# A minibinder against a Mycobacteroides helicase

The starting design was a 77-residue minibinder that laid its strands and adjoining loops across helices and loops of a helicase from Mycobacteroides. All structures and binding outcomes described here came from computational prediction, and none was measured in an experiment.

Target sequence: MNTAMKSVGAESVAWRKAMAALRIFQSARGSAEVPRRFRVQGVDLGAWVYTCRDRYWDGLLSAAHVAELQSVPGWSWGPVRPGTWRHAFDALARYATIHGSTLAPAEESVRQWSAAQRKSHTSGELCAARSALLETLPHWEWDLDQLRWHDGMQAARQYAHKHGTISSAAPGTCVGGFGLGWWLQRCRQDHRAGTLPAPRATELEELPGWSWGRGEDSWERGMAALTRYVAQAGDACPSQHVVIDGVALGVWVCDKRRRYRLGILPPHQAAALQGVAGWQWYPQEASWQRGLAALSEYVDRHGGACPSSGCRVGAYPVGEWVRAQREAYRHGRLAARRAAQLQAVPGWCWHHQDCPAGHCCATSPS

Starting binder sequence: MIYILVIPEKSEEEALELAERILKKLGAKNLEEALENSGSPNIFRVGDVSLFISRRYRSNKYRYNLVIIGEKELKEL

This is the structural model for those sequences.
Amino acid sequence: MNTAMKSVGAESVAWRKAMAALRIFQSARGSAEVPRRFRVQGVDLGAWVYTCRDRYWDGLLSAAHVAELQSVPGWSWGPVRPGTWRHAFDALARYATIHGSTLAPAEESVRQWSAAQRKSHTSGELCAARSALLETLPHWEWDLDQLRWHDGMQAARQYAHKHGTISSAAPGTCVGGFGLGWWLQRCRQDHRAGTLPAPRATELEELPGWSWGRGEDSWERGMAALTRYVAQAGDACPSQHVVIDGVALGVWVCDKRRRYRLGILPPHQAAALQGVAGWQWYPQEASWQRGLAALSEYVDRHGGACPSSGCRVGAYPVGEWVRAQREAYRHGRLAARRAAQLQAVPGWCWHHQDCPAGHCCATSPS
Amino acid sequence: MIYILVIPEKSEEEALELAERILKKLGAKNLEEALENSGSPNIFRVGDVSLFISRRYRSNKYRYNLVIIGEKELKEL
């Protein structure tokens, strides 16, 4: 229970008395246009009618009281009064119909007032009737990020309509004061970074002549260079310094692996790379597993884990690999997990001279 | 005073068809003329009456309204 409920009785009596006076006035005059200073039978009816109109334009009059006043023949709410919420709303509405948007850089009062409405809405202090009116306006958004997105797309569509294509929009291009060229550049950057939501990417792709630009060309060139490398080298693990067809392929591949590990690589790029023969997301672990597999095969065939330095399993230089692991262990550079994996290999020894004589590969044709 | 009339439509095409009928009734030649009258890419105008199509993404669907804004009470659609 609140104070408003306790005051309803006295307010209801005063309301009924004023309504009765208004109905008598309307019956006698055929009009509900009460002069401001009109009084009848102790009721200051003119002042009361003006107060009702002020409360209406501020959105403070109950639906029941609005309906009751509207039932009076010839009732009119009159002109919107200066200083009321509706007066400010009408100013915004006029602005929006002229400019196609409620985002107002040109009028401080309209911009400031709009921000106050968004703040009131976020805090739960803006009533449903006011919220509904604002939502009728061109591109009204409660979220400024969404409003800025709509304004950017509007500029882009206007440019594309006028010029037949968006591709001619240079970085310095402006539409109605909107920095379209820079905005499109940021959209491309966000798309490359994987932070542009899919619905927004779709809207841009609908623009005539839209291209994601340098990022898409770099993808196609990188994939072509990678395919050529795989054909020549037999793996998809170029060193950082590899360049093919002017593409810094080693750097490009490292970047794709990094983006994958960060969860920002587009799914279609991940799928395409996964389909490349010999592709590895974690090349250091893949290299370790290849060495360990080659040693295991050697052990299966020879019964020991001490291949000569020139020994190969297929094309894999297992002898050199084993030597490298022994050196890494001796210098404290071999991770404990990897050392444990080698120690689990039958016949493994950390020092060549400790290898059982009957299990070493004495010579291997190369 | 600003008068606002909101007419829900099922699609952008239906909203445009209604907008064209209203604009022609108000004296416009076609949608293109009304668009040029406003100087804005998304507002159709004839005299003191402005129209636009509100497209909002809600509940996994685009929702369309034809919004009519004027300085005088709107008597017919």
């Amino acid at each position: 229970m609140n104070t408003a409920m306790k005051s309803v009785g006295a307010e209801s009596v005063a309301w009924r008395k004023a309504m009765a006076a208004l109905r008598i006035f309307q019956s006698a005059r055929g009009s509900a246009e009460v002069p401001r200073r009109f009084r009848v039978q102790g009721v200051d009816l003119g002042a009361w009618v003006y107060t009702c109109r002020d409360r209406y334009w501020d959105g403070l009059l109950s639906a029941a009281h609005v309906a009751e006043l509207q039932s009076v023949p010839g009732w009119s709410w009159g002109p919107v009064r200066p200083g009321t919420w509706r007066h400010a709303f009408d100013a915004l509405a006029r602005y929006a119909t002229i400019h196609g948007s409620t985002l107002a850089p040109a009028e401080e009062s309209v911009r400031q007032w709009s921000a106050a409405q968004r703040k009131s809405h976020t805090s739960g202090e803006l009533c449903a009737a006011r919220s509904a009116l604002l939502e009728t306006l061109p591109h009204w958004e409660w979220d400024l990020d969404q409003l800025r997105w709509h304004d950017g797309m509007q500029a882009a569509r206007q440019y594309a309509h006028k010029h037949g294509t968006i591709s001619s929009a240079a970085p310095g291009t402006c539409v109605g004061g909107f920095g379209l060229g820079w905005w499109l550049q940021r959209c491309r950057q966000d798309h490359r970074a994987g932070t542009l939501p899919a619905p927004r990417a779709t809207e841009l792709e609908e623009l005539p002549g839209w291209s994601w630009g340098r990022g898409e060309d770099s993808w196609e060139r990188g994939m072509a260079a990678l395919t050529r490398y795989v054909a020549q080298a037999g793996d998809a693990c170029p060193s950082q310094h590899v360049v093919i067809d002017g593409v810094a392929l080693g750097v490009w591949v490292c970047d794709k692996r990094r983006r994958y590990r960060l969860g920002i690589l587009p799914p279609h790029q991940a799928a395409a790379l996964q389909g490349v023969a010999g592709w590895q997301w974690y090349p250091q672990e893949a290299s370790w597993q290849r060495g360990l597999a080659a040693l295991s095969e050697y052990v299966d065939r020879h019964g020991g884990a001490c291949p000569s330095s020139g020994c190969r399993v297929g094309a894999y230089p297992v002898g050199e690999w084993v030597r490298a692991q022994r050196e890494a262990y001796r210098h404290g550079r071999l991770a404990a997990r990897r050392a444990a994996q080698l120690q689990a290999v039958p016949g493994w020894c950390w020092h060549h001279q400790d290898c059982p004589a009957g299990h070493c590969c004495a010579t291997s044709p190369s | 005073m600003i008068y606002i009339l909101v007419i829900p439509e099922k699609s952008e095409e239906e909203a445009l068809e209604l907008a064209e009928r209203i604009l022609k009734k108000l004296g416009a030649k076609n949608l293109e003329e009304a668009l040029e009258n406003s100087g804005s890419p998304n507002i159709f105008r004839v005299g003191d009456v402005s129209l636009f199509i509100s497209r909002r993404y809600r509940s996994n669907k685009y929702r369309y309204n034809l919004v009519i804004i004027g300085e005088k009470e709107l008597k017919e659609l």

At one edge of the interface, binder Ile2 rested on target Asp90, Ala93 and Arg94, and binder Glu71 formed a salt bridge with Arg94. In the middle, binder Ile4, Val6, Ile43 and Phe52 covered the target's Thr136–Pro138 stretch. At the other edge, binder Pro41 lay against target Gln154 and Gln158. Throughout, replacements refer to the binder, and every residue numbered above 77 belongs to the target.

## The helix around target Thr97

The first candidate combined I2N and S50Y, and predicted binding was greatly reduced. In the parent, the best design so far, Ile2 had supplied nonpolar packing and backbone hydrogen bonds to Arg86 and Asp90, while Ser50 had sat against Thr97. The candidate could not be placed reliably on the target. Asparagine may have packed poorly, or tyrosine may have crowded a space suited to serine.

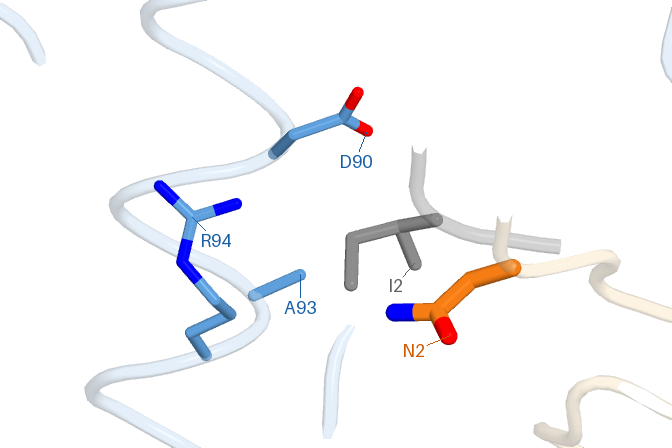
I2N beside target Asp90, Ala93 and Arg94, with the old side chain in gray, the new one in orange and target residues in blue. The close-ups each come from a single predicted structure, whose polar contacts are dashed; the text counts only contacts that most of the models share.

With R45Y alone, the modelled interface deteriorated severely. Arg45, on the binder's second strand, had donated a hydrogen bond to the backbone of Thr97, and no dependable arrangement emerged with tyrosine in its place. A rigid aromatic ring may have fitted badly where a flexible side chain had lain.

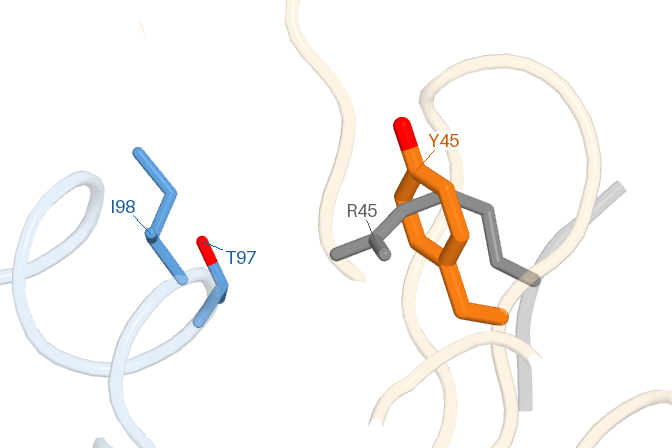
R45Y with target Thr97 and Ile98.

## The Pro138 loop and the neighbouring Gln154 helix

P41Y left predicted binding essentially unchanged, and the parent was retained. The proline in this binder loop had touched Gln154 and Gln158, whereas tyrosine leaned on Arg157. The backbone of binder Gly39 gained a hydrogen bond to Gln158, but binder Ile2 and Asn42 lost theirs to Asp90 and Gly100, respectively. Gains and losses appeared to cancel.

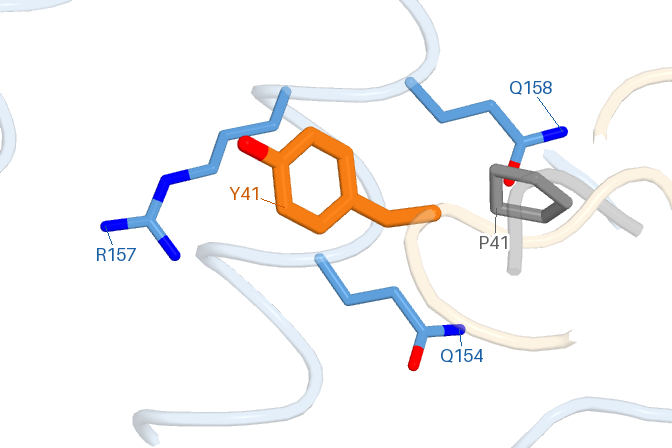
P41Y with target Gln154, Arg157 and Gln158.

The candidate carrying I43Y and V67I was expected to be a weaker binder. Ile43, on the second strand, had fitted against Gly100 and Pro138, and Val67, on the fourth, had grazed Thr136. Neither new residue held a consistent contact. The binder shifted, and its Asn42 lost hydrogen bonds to Gly100 and His139. The bulkier tyrosine may have displaced it, although neither replacement was tested alone.

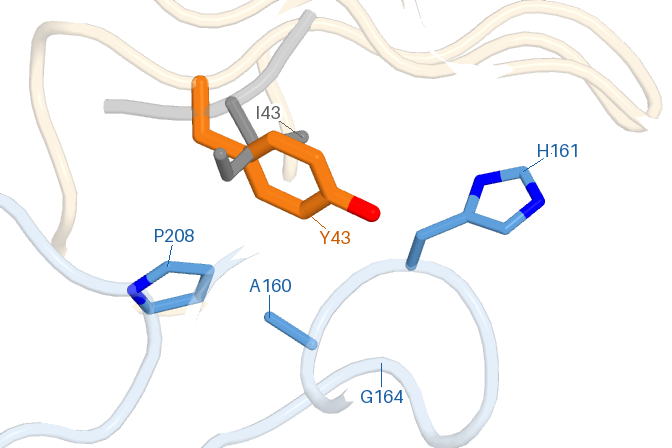
I43Y, with the old binder laid onto the new pose, near target Ala160, His161, Gly164 and Pro208.

Together, N42E, R45K, R55Y and R56K were predicted to weaken binding sharply. Binder Asn42 had hydrogen-bonded to Gly100, His139 and Gln154, and Arg45 to Thr97. Binder Arg56 had bonded to the backbones of Glu135 and Trp140 and paired with Glu141. No convincing complex was found. Removing the positive charge of binder Arg55 from beside Arg157 might have eased a repulsion, but disturbing so much of the polar network probably outweighed any benefit.

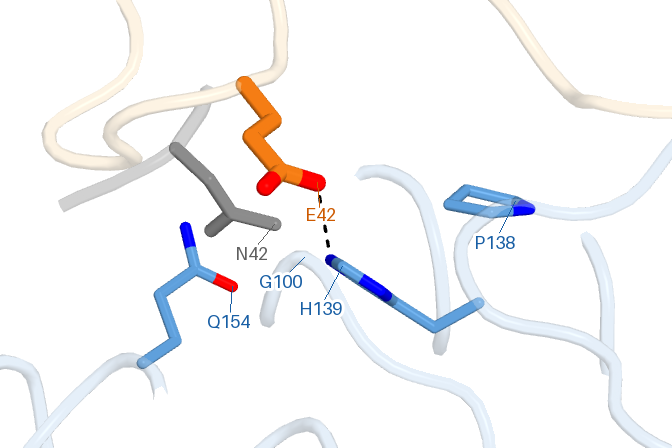
N42E with target Gly100, Pro138, His139 and Gln154.

F52P was expected to reduce affinity greatly. Phe52, on the binder's third strand, had covered Leu137 and Pro138, and the proline variant had no well-defined position on the target. Proline lacks both the broad ring and the backbone NH used in strand pairing, so it plausibly damaged the contact and the sheet behind it.

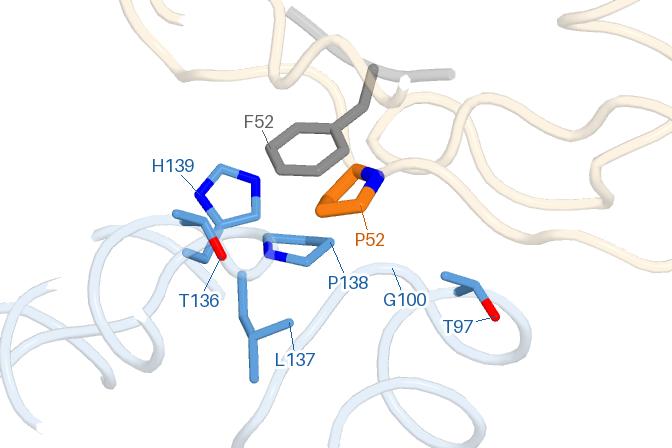
F52P, laid onto the earlier design's pose, with target Thr97, Gly100 and Thr136 through His139.

Predicted binding was also much reduced by V6H, S40H, R45Q and F52V. In the parent, Val6 had touched Thr136, Ser40 had brushed Ile98 through Gly100, Arg45 had bonded to Thr97, and Phe52 had covered Leu137 and Pro138. A smaller residue at 52 and larger ones at 6 and 40 could have spoiled the fit, but without a trustworthy model the cause remained open.

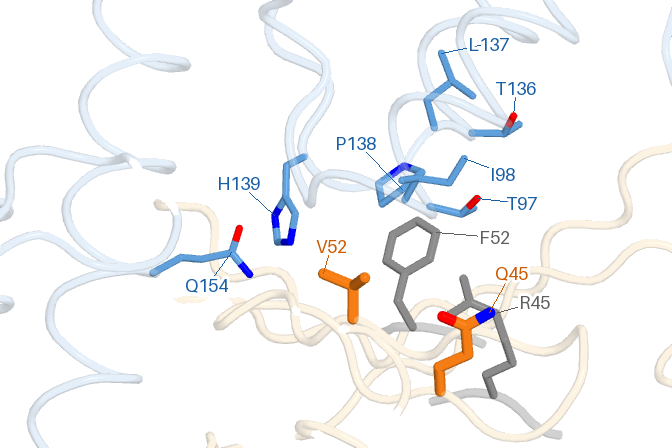
F52V and R45Q with target Thr97, Ile98, Thr136 through His139, and Gln154.

R56N with V67P gave a candidate expected to be a far weaker binder, and its placement was uncertain. Asparagine was probably too short to reproduce the bonds from binder Arg56 to Glu135 and Trp140, and it offered no charge to Glu141. Val67 had scarcely reached the target, so any harm from proline more likely came through distortion of the fourth strand.

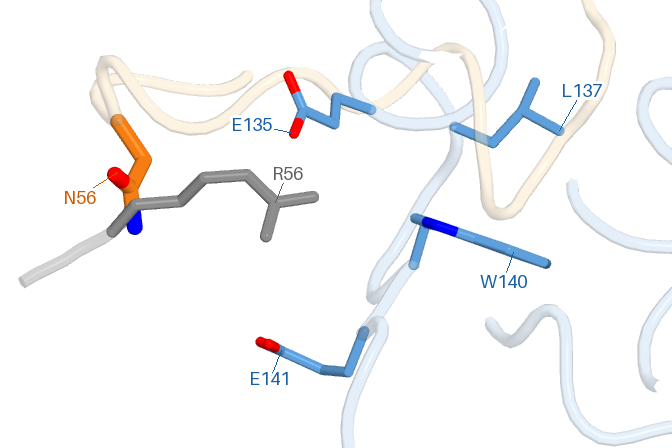
R56N, laid onto the earlier design's pose, with target Glu135, Leu137, Trp140 and Glu141.

With P41V and F52H, the modelled interface improved. His52 preserved the ring packing on Leu137 and Pro138 and added a hydrogen bond to the backbone of Thr136, while Val41 kept contact with Gln154 but not Gln158. Binder Arg58 also gained a salt bridge to Glu135. A polar ring seemed well suited to a target segment offering both nonpolar side chains and accessible backbone, though the gain could not be assigned to either replacement. Both were carried forward in the new parent.

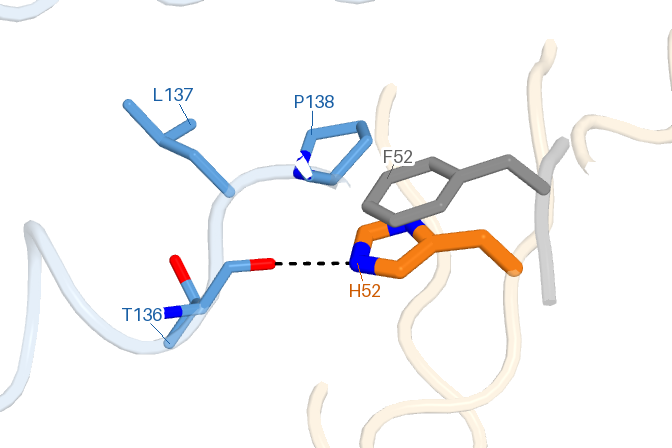
F52H with target Thr136, Leu137 and Pro138.

## The flanks at target Arg94 and His161

The combination of I2Q, S40T, R45N and H52F was predicted to weaken binding substantially, and it yielded no credible complex. Restoring phenylalanine removed the group that had bonded to Thr136. Glutamine put a polar side chain where Ile2 had packed, asparagine shortened the reach from position 45 toward Thr97, and threonine added a branch near Gly100 and Gln154. Any of these could have contributed.

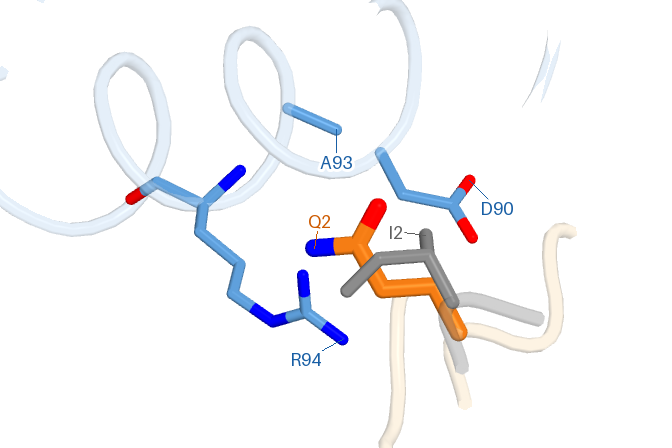
I2Q, laid onto the earlier design's pose, with target Asp90, Ala93 and Arg94.

For I2L, S40V, I43L and E71L, predicted binding was again greatly reduced. Leu2 kept the packing of isoleucine but lost the backbone hydrogen bond to Asp90. Val40 settled against Gly100, while Leu43 only skimmed Thr97 and Pro138, where Ile43 had been seated. Leu71 gave up the salt bridge to Arg94 and found no lasting substitute. Extra nonpolar surface apparently did not repay these losses.

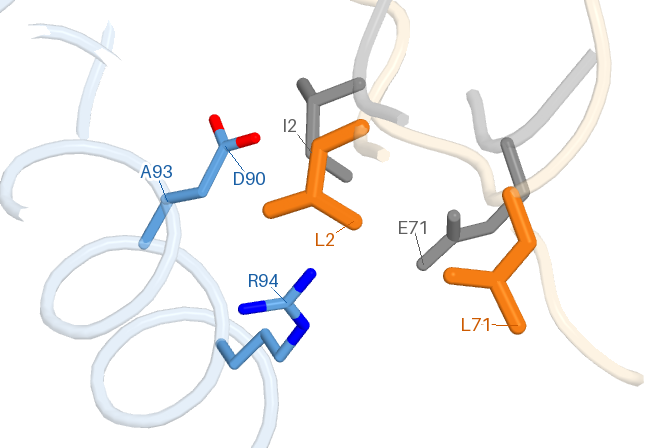
I2L and E71L with target Asp90, Ala93 and Arg94.

L35R was expected to enhance affinity, and this candidate became the parent. Leu35, in a binder loop, had made no persistent contact, whereas arginine lay against His161. The binder shifted so that its Glu32 hydrogen-bonded to His161, its Val41 touched the same histidine and its His52 reached Thr97, although its Ile43 left Thr97 and Pro138. The longer side chain seemed to extend the interface along this helix.

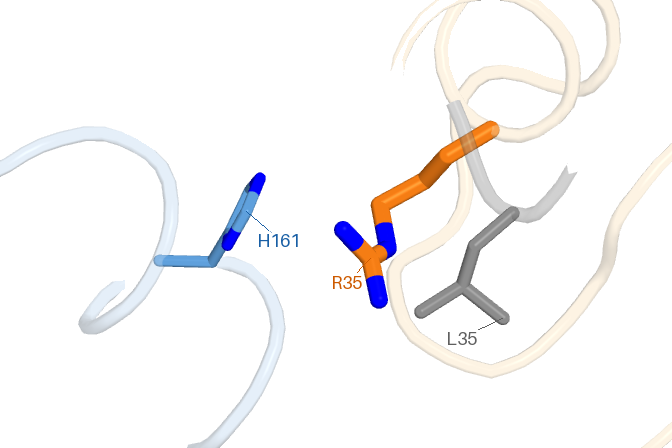
L35R with target His161.

When Y62E and E71F were introduced, the modelled interface deteriorated drastically. In the parent, Tyr62 on the fourth strand had bonded to the backbone of Pro199 and rested on Glu203, and Glu71 had still paired with Arg94. The candidate found no reliable binding mode. Glutamate may have been repelled by Glu203, and phenylalanine could not form the salt bridge, but the two effects were not separated.

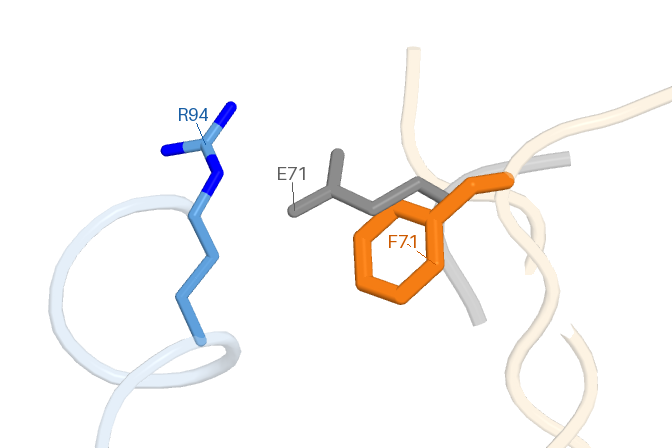
E71F with target Arg94.

## The binder's sheet over target Thr136 to His139

Y3H, R45S, V67Y and E73L were together predicted to strengthen binding, and all four passed into the parent. Val67 had touched only Pro138, whereas Tyr67 spread across Thr136, Leu137 and Pro138. Binder Glu12 gained a salt bridge to Arg157, and binder Arg35 a hydrogen bond to His161. Positions 3 and 73 had no stable target contact before or after. Ser45 lost the bond to Thr97, which was evidently dispensable in this setting. The broader tyrosine contact was a plausible, though unisolated, source of the gain.

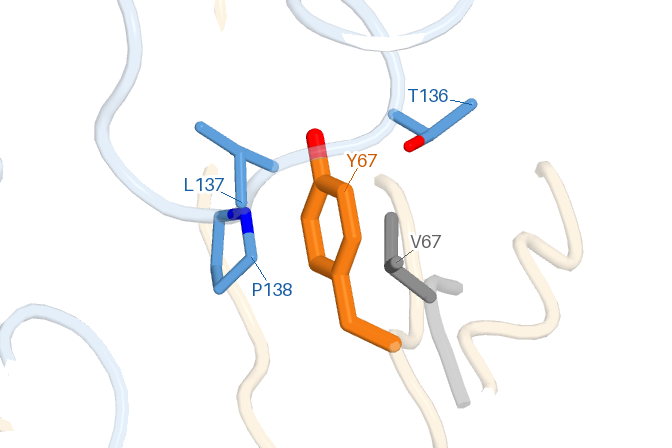
V67Y with target Thr136, Leu137 and Pro138.

S54T was expected to reduce affinity steeply and was not kept. Ser54, on the binder's third strand, had made only glancing contact with His139 and His150, yet the threonine variant could not be positioned with confidence. Those contacts did not explain so large an effect, although the added methyl group may have lacked room.

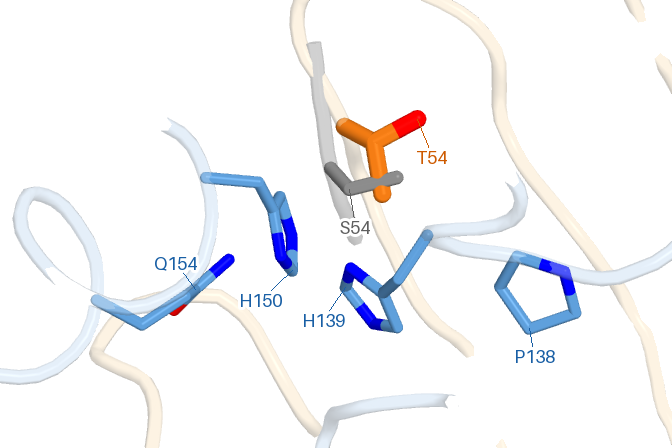
S54T with target Pro138, His139, His150 and Gln154.

## The assembled interface

The best design carried Y3H, L35R, P41V, R45S, F52H, V67Y and E73L. Its interface was modelled with confidence, and it was expected to be a far stronger binder than the starting design.

Final binder sequence: MIHILVIPEKSEEEALELAERILKKLGAKNLEEARENSGSVNIFSVGDVSLHISRRYRSNKYRYNLYIIGEKLLKEL

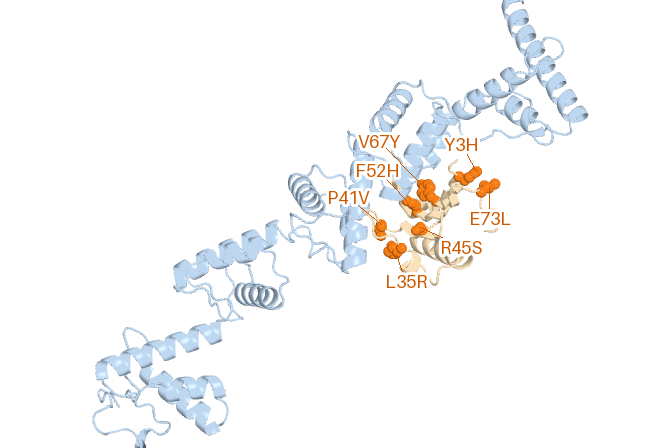
The whole final complex, with the target in pale blue, the binder in pale orange and the side chains that differ from the start as orange spheres.

At the centre of the interface, the predictions favored broad coverage of target Thr136 through Pro138, provided by aliphatic side chains at binder positions 4, 6 and 69 and rings at 52 and 67. Histidine at 52 combined packing with hydrogen bonding, ultimately to His139 and the Thr97 backbone. On one flank, every improved design kept the nonpolar Ile2 and the acidic Glu71 facing Arg94. On the other, the predictions favored a long arginine at 35 reaching His161, the only gain traced to a single replacement. Binder Val41 and Tyr62 added packing, while binder Glu12, Arg55 and Arg58 met opposite charges at Arg157, Glu203 and Glu141, respectively.

The clearest things to avoid were proline at 52, tyrosine at 45 and threonine at 54, each of which alone greatly reduced predicted binding. Candidates that replaced binder Ile2, Ile43, Arg56 or Glu71 also consistently fared worse in the predictions, but always with other changes present, so the case for preserving each of those residues was less direct.